Engineer: How does a nanobody grip a surface where acidic and basic side chains lie among greasy patches and exposed backbone? The target is a PRC-barrel domain-containing protein from Streptacidiphilus.

Target sequence: MSHRLWSYPSDSAVVAGEDVTGYRVEAADGPVGHVEAVLDRDERRCLIVDTGTWILGRRVVVPAGTVARVDCAAKAVHVALTRDQIKGAPAFERDDDFWTTLGRYYGAFPGFGPML

Starting nanobody: QVQLVESGGGSVQAGGSLRLSCAASGRTFSIYDMAWFRQAPGKERENVAVIFAISGSTYYAESVKGRFTISRDNAKNTVYLQMNSLKPEDTAVYYCAAADILTSWYFDPNYYDYWGQGTQVTVSS

This is the structural model for those sequences.
Amino acid sequence: MSHRLWSYPSDSAVVAGEDVTGYRVEAADGPVGHVEAVLDRDERRCLIVDTGTWILGRRVVVPAGTVARVDCAAKAVHVALTRDQIKGAPAFERDDDFWTTLGRYYGAFPGFGPML
Amino acid sequence: QVQLVESGGGSVQAGGSLRLSCAASGRTFSIYDMAWFRQAPGKERENVAVIFAISGSTYYAESVKGRFTISRDNAKNTVYLQMNSLKPEDTAVYYCAAADILTSWYFDPNYYDYWGQGTQVTVSS
């Protein structure tokens, strides 16, 4: 549905071919974990982020469109989200509605609003 | 749908080793996050180790780090738990578990869809 939410910014290092697996992930207000995997699933590009010790035992799906920049020298992915926004993300569920639910969740934030 | 069958449990002296196996049947094994859990009498079921399908990365409970190793053999549809330096505190029923897709809460048994029946491990002093 929304290419903007599920597409990296056109100037991102990921579009240029950088493999960001293992990079630390930084929200606007602090660290959130590291990139466990990079996914492209039916034109929905996203990161699987393991939150490490911040939220023990938690993995979250972070849409590509929320990536603000990639710092290859520092091995960091900066996302245009807060830690609370990431913490509130829906659990990954085994059903067809998960990707729709996730899109609605992130689409409710400024920059991805009612266009979704 | 997948069926999971554990084997390799038994009794062993403290300091000994055991290797648990979990054979999976049904759909393609390689798409499942796999985990070992254990439950001692009177305690809640707890995660021991996880191996992720997509990344292949592993995670271990703090109490078993450096002693236990999870691995998978996709050709044999089998996940293993190598348990070394066993302690009486490791005595429990050990369960193999699988999640059909990604697990959002990989320590939480409620986020695993398929379970084996368990195999008893008993570690004596």

Analyst: The structures and binding effects here may be plausible, but they are computed, not measured. Numbering runs sequentially along each chain, without an antibody scheme. The binder's CDR3 lies along the target's Gly57 to Arg59 and reaches the loop around Phe92. CDR2 meets target Glu36, and Asp33 in CDR1 forms a salt bridge with target Arg59.

Engineer: True or false: p.Asp100Met/p.Thr103Lys, in CDR3, is predicted to cost the binder some binding.

Analyst: True, a great deal, and no reliable pose emerges. Asp100 originally rests against target Arg94, while Thr103 hydrogen-bonds to target Arg59. Losing an acid and adding a base near arginines may be unfavorable, but neither change is isolated.

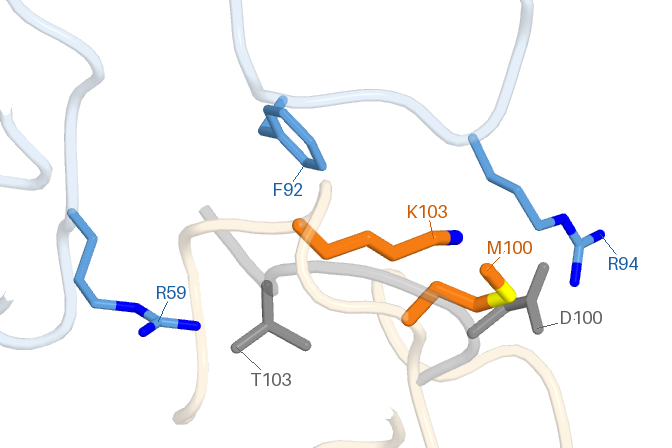
The p.Asp100Met/p.Thr103Lys mutant is overlaid on the earlier pose near target Arg59, Phe92 and Arg94, with old side chains gray, new ones orange and target residues blue. Here and below, any dashes link polar atoms that lie close in one sampled model; the text counts only contacts that most of the models share.

Engineer: Is the binder predicted to be worse after p.Phe52Arg, in CDR2?

Analyst: Yes, far worse. Phe52 packs against target Glu36 and Arg59. Arginine gains salt bridges to target Glu36 and Asp50 but sits close to the positive Arg59, and binder Ser55 loses its hold on Glu36. Those costs seem to outweigh the new bridges.

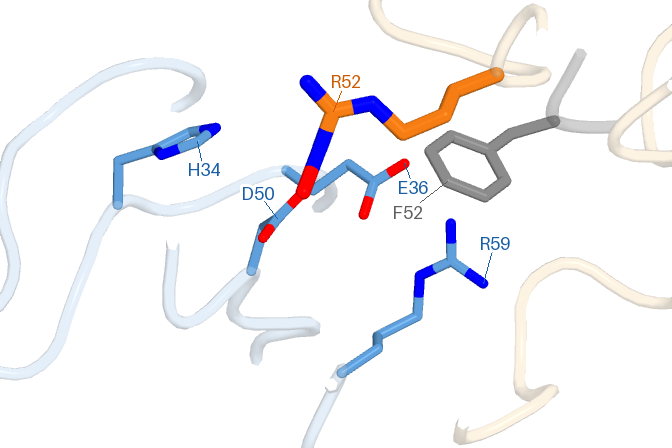
The p.Phe52Arg change is shown with target Glu36, Asp50 and Arg59.

Engineer: Does p.Leu102Trp/p.Tyr106Gln, in CDR3, strengthen or weaken the modelled complex?

Analyst: It weakens it greatly, leaving the pose uncertain. Leu102 normally touches target Ile48, Arg59 and Phe92. Tyr106 hydrogen-bonds to target Asp50 and packs on Asp50, Gly57 and Arg59. Extra bulk at one site or the missing ring at the other could be responsible.

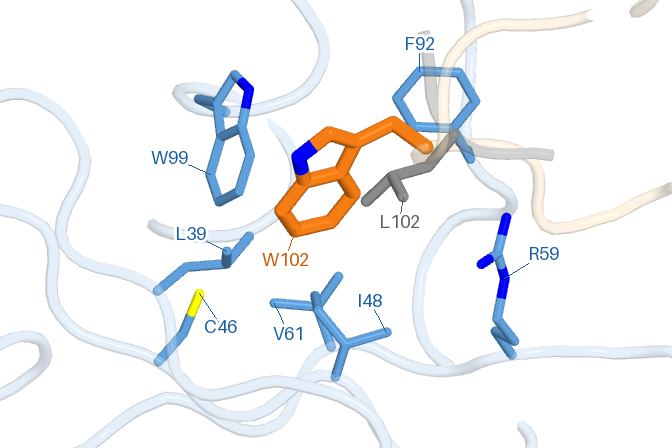
The p.Leu102Trp change is shown among target Ile48, Arg59, Phe92 and Trp99.

Engineer: True or false: p.Phe52Gln/p.Tyr106Ser would lower predicted binding.

Analyst: True, sharply, with no dependable placement. Both rings that flank target Arg59 give way to smaller polar groups. That probably removes much packing, though their shares can't be separated.

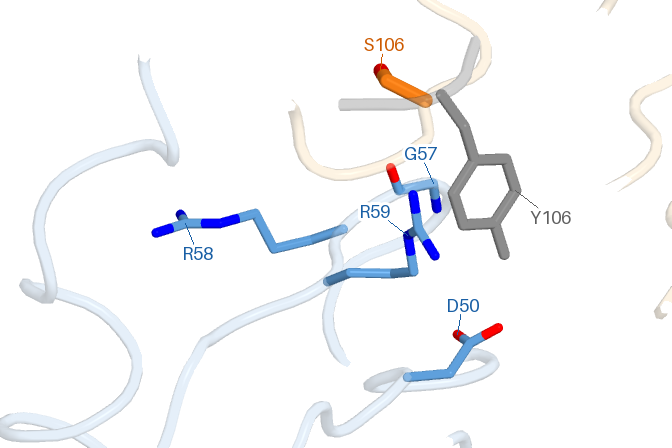
The p.Tyr106Ser change is overlaid on the earlier pose beside target Asp50, Gly57 and Arg59.

Engineer: Should we expect a worse binder from p.Phe52Tyr/p.Trp105Lys?

Analyst: Yes, much worse, and its pose is unresolved. Trp105, in CDR3, lies against target Ile55 and Arg58, so lysine would put a positive charge beside an arginine. The added hydroxyl at binder position 52 could also contribute.

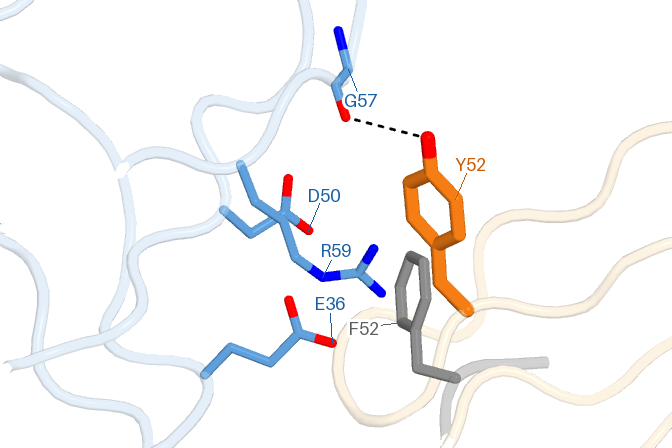
The p.Phe52Tyr change is shown near target Glu36, Asp50 and Arg59.

Engineer: Does p.Thr103Pro tighten or loosen the predicted complex?

Analyst: It loosens it severely, and no convincing pose remains. Thr103 uses its backbone in bonding to target Arg59. Proline lacks an amide hydrogen and restricts the backbone, so it plausibly distorts this stretch of CDR3.

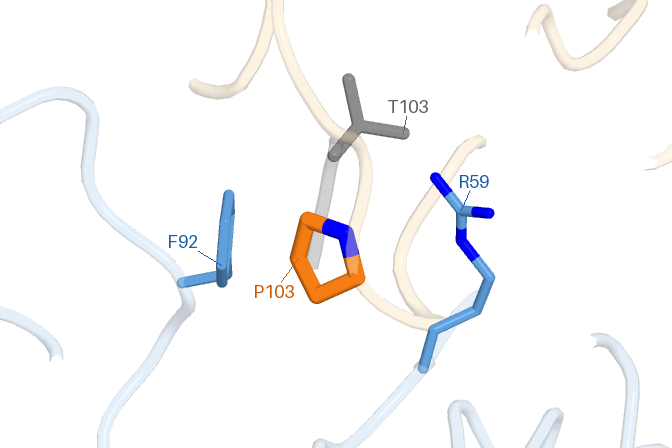
The p.Thr103Pro change is overlaid on the earlier pose near target Arg59 and Phe92.

Engineer: True or false: p.Tyr106Leu is expected to sacrifice binding.

Analyst: True, the loss is large. Leucine keeps the backbone hydrogen bond to target Gly57 and still touches Arg59, but loses both the bond and the packing with Asp50. Tyrosine's hydroxyl and reach appear to matter.

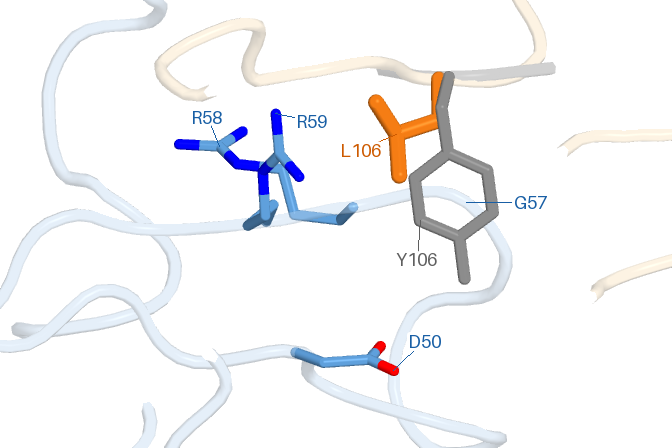
The p.Tyr106Leu change is shown with target Asp50, Gly57 and Arg59.

Engineer: Is p.Ile101Asn/p.Tyr106Leu a worse binder in the predictions?

Analyst: Yes, far worse, with no trustworthy pose. Ile101, in CDR3, packs against target Phe92, which should suit polar asparagine less. But Leu106 alone already does heavy damage, so the cost of Asn101 is unclear.

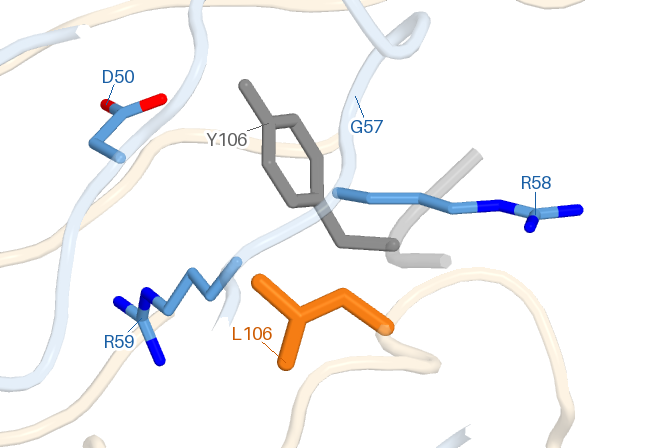
The p.Tyr106Leu change in this double mutant is shown near target Asp50, Gly57 and Arg59.

Engineer: Does p.Phe107Leu, in CDR3, strengthen or weaken the computed complex?

Analyst: It strengthens it, and this becomes the best design so far. Leucine touches target Leu56 and Gly57, just as phenylalanine does. Binder Ile101 gains a backbone hydrogen bond to target Arg59, Ile54 reaches Ala37, and Asp100 meets Phe92 while Ser104 stops packing there. The smaller side chain may let the loop settle better.

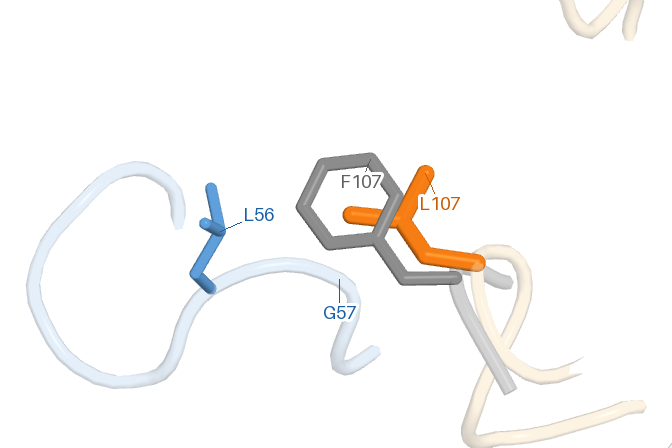
The p.Phe107Leu change is shown against target Leu56 and Gly57.

Engineer: With Leu107 carried forward, true or false: p.Tyr112Ile/p.Asp113Glu, late in CDR3, costs predicted binding.

Analyst: True, heavily, and the pose becomes uncertain. Asp113 now forms a salt bridge with target Arg94, while Tyr112 has no consistent target contact. Glutamate keeps the charge, so its extra length, or lost support for the loop from Tyr112, may be the trouble.

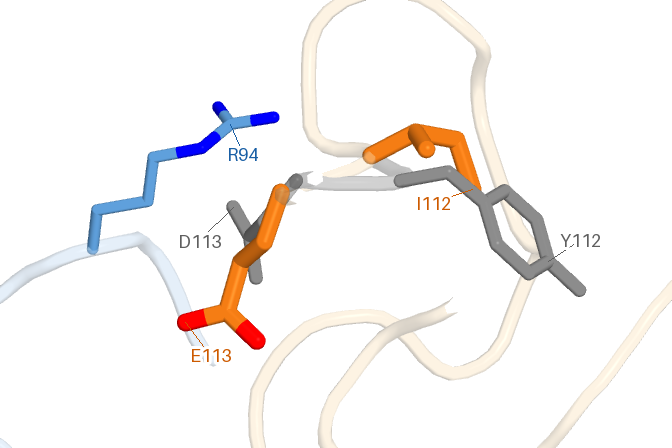
The p.Tyr112Ile/p.Asp113Glu mutant is overlaid on the earlier pose near target Arg94.

Engineer: Is p.Leu102Trp alone expected to bind worse than the best design so far?

Analyst: Yes, plainly worse. Leu102 now nestles among target Ile48, Phe92, Phe98 and Trp99. Tryptophan adds Leu39 and Val61 but loses Phe98. This hydrophobic pocket seems to reward fit over size.

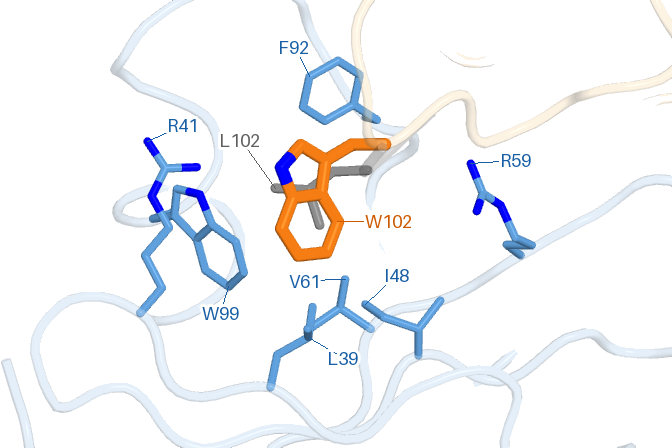
The p.Leu102Trp change is shown among target Leu39, Ile48, Val61, Phe92 and Trp99.

Engineer: Does p.Tyr106His strengthen or weaken the modelled complex?

Analyst: It weakens it greatly. Histidine bonds to the backbone of target Gly57 but loses Asp50 and Arg59. Like leucine, it is shorter than tyrosine, which suggests that reaching Asp50 is important.

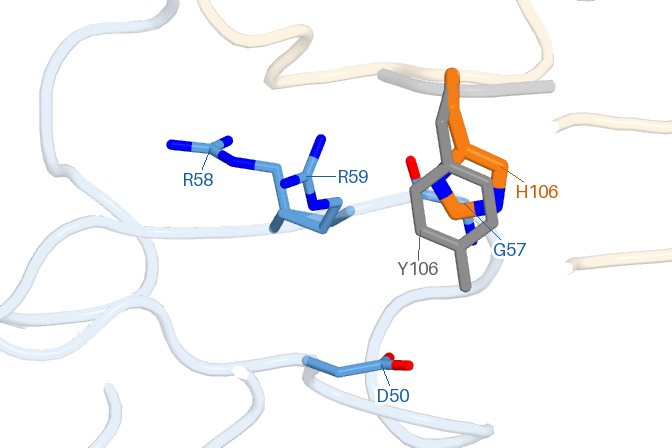
The p.Tyr106His change is shown with target Asp50, Gly57 and Arg59.

Engineer: True or false: p.Thr103Gln/p.Trp105Tyr would reduce predicted binding.

Analyst: False, it gains binding, and both changes join Leu107 in the best design so far. Gln103 keeps threonine's backbone bond to target Arg59. Tyr105 gives up tryptophan's contact with target Ile55, stays against Arg58, and adds a hydrogen bond to it and packing on Ala91. That bond could explain the gain, but neither change appears alone.

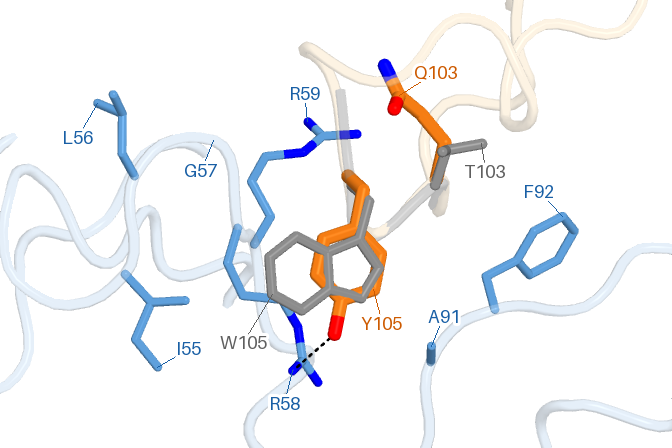
The p.Thr103Gln/p.Trp105Tyr changes are shown with target Ile55, Arg58, Arg59 and Ala91.

Engineer: Is the binder predicted to be worse after p.Ser104Val, in CDR3?

Analyst: Yes, far worse, without a reliable pose. Ser104 pairs backbones with target Arg59, touches Ala91 and hydrogen-bonds to the backbone of Phe92. Valine has no hydroxyl for that last bond, and its branching may crowd the site.

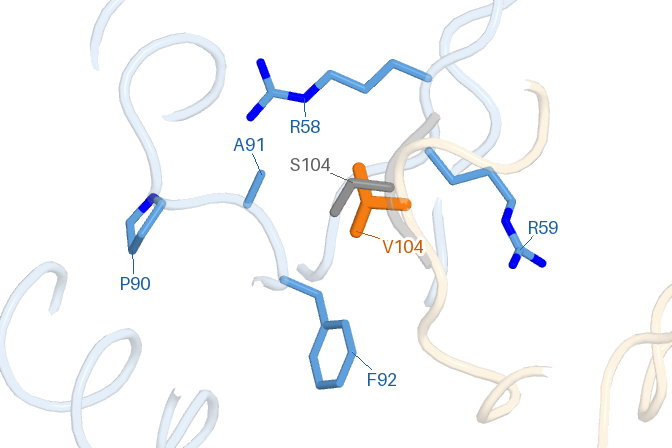
The p.Ser104Val change is shown near target Arg59, Ala91 and Phe92.

Engineer: Does p.Ser104Lys/p.Asp113Thr help or harm the predicted complex?

Analyst: It harms it badly, leaving no clear pose. Lysine puts a long, charged chain in serine's small space, and threonine cannot keep the salt bridge to target Arg94. Either might suffice.

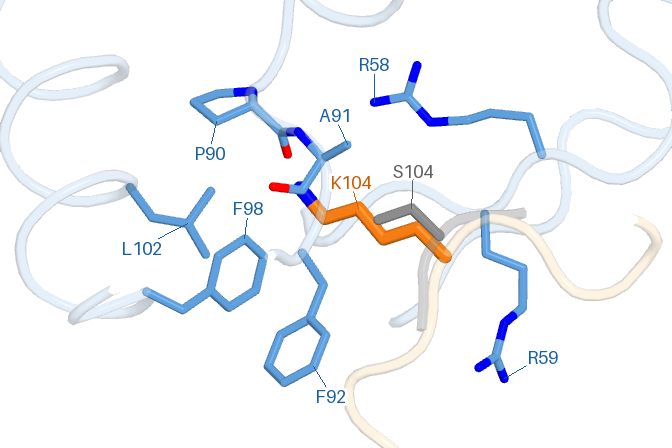
The p.Ser104Lys change is overlaid on the earlier pose near target Arg59, Ala91 and Phe92.

Engineer: True or false: p.Phe52His is expected to cost binding.

Analyst: True, a clear loss. Histidine still touches target Glu36 but trades packing on Arg59 for a hydrogen bond. Binder Ser57 gains a bond to Glu36, while Leu102 loses target Phe98. As with arginine here, new polar contacts apparently fail to replace a nonpolar ring.

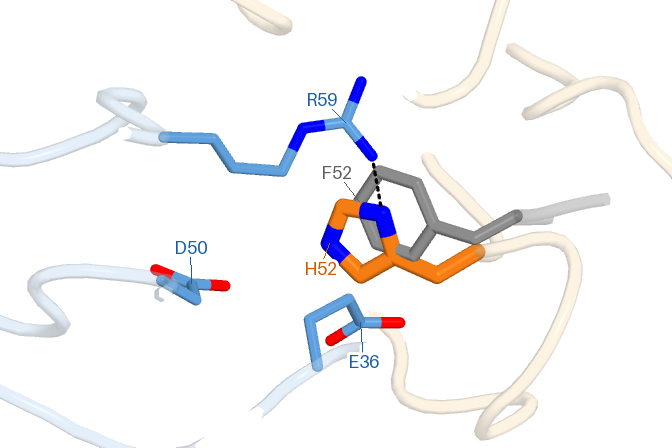
The p.Phe52His change is shown with target Glu36, Asp50 and Arg59.

Engineer: Is p.Ser55His/p.Asp113Gln predicted to bind worse than the best design so far?

Analyst: Yes, far worse. In CDR2, His55 touches target Glu36 without serine's hydrogen bond, and binder Phe52 loses contact with Glu36. Gln113 touches target Arg94 without the salt bridge. Both lost polar links may contribute.

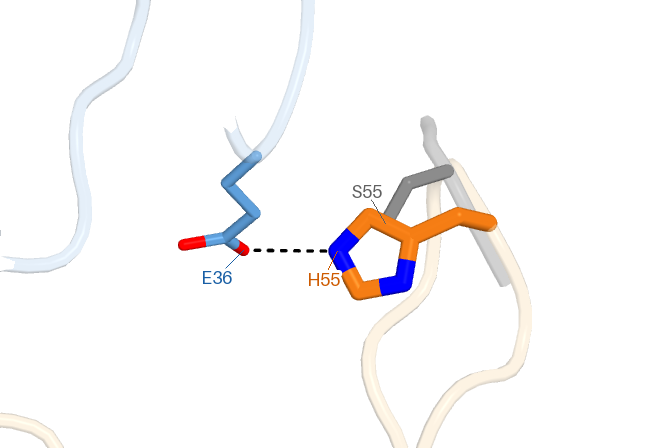
The p.Ser55His change is shown beside target Glu36.

Engineer: Which design is best overall?

Analyst: The one carrying p.Thr103Gln/p.Trp105Tyr/p.Phe107Leu. It is predicted to bind far better than the start, with a confidently modelled interface.

Final sequence: QVQLVESGGGSVQAGGSLRLSCAASGRTFSIYDMAWFRQAPGKERENVAVIFAISGSTYYAESVKGRFTISRDNAKNTVYLQMNSLKPEDTAVYYCAAADILQSYYLDPNYYDYWGQGTQVTVSS

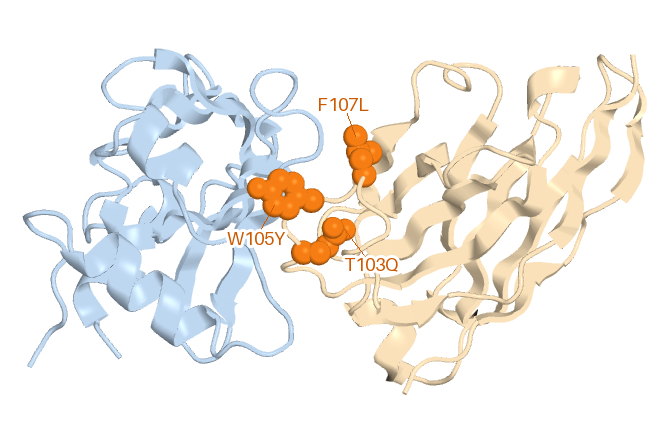
The final complex shows the target in pale blue, the binder in pale orange and the changed side chains as orange spheres.

Engineer: So what does this target want from a binder?

Analyst: The predictions favor a CDR3 whose backbone bonds to target Arg59 and Gly57. On the binder, they favor small, polar Ser104 against the backbone of target Phe92, Tyr106 reaching target Asp50, and nonpolar Phe52 against target Arg59. Leucine is preferred to tryptophan at 102, in the hydrophobic pocket, and to phenylalanine at 107.

Gln103 and Tyr105 are favored as a pair. Asp113 and Ser55, facing target Arg94 and Glu36, look worth keeping, though they change only in double mutants. Asp33 keeps its salt bridge to Arg59 but is untested. The predictions argue against proline at 103, more bulk at 102 or 104, shorter side chains at 106, and added positive charge beside the target's arginines.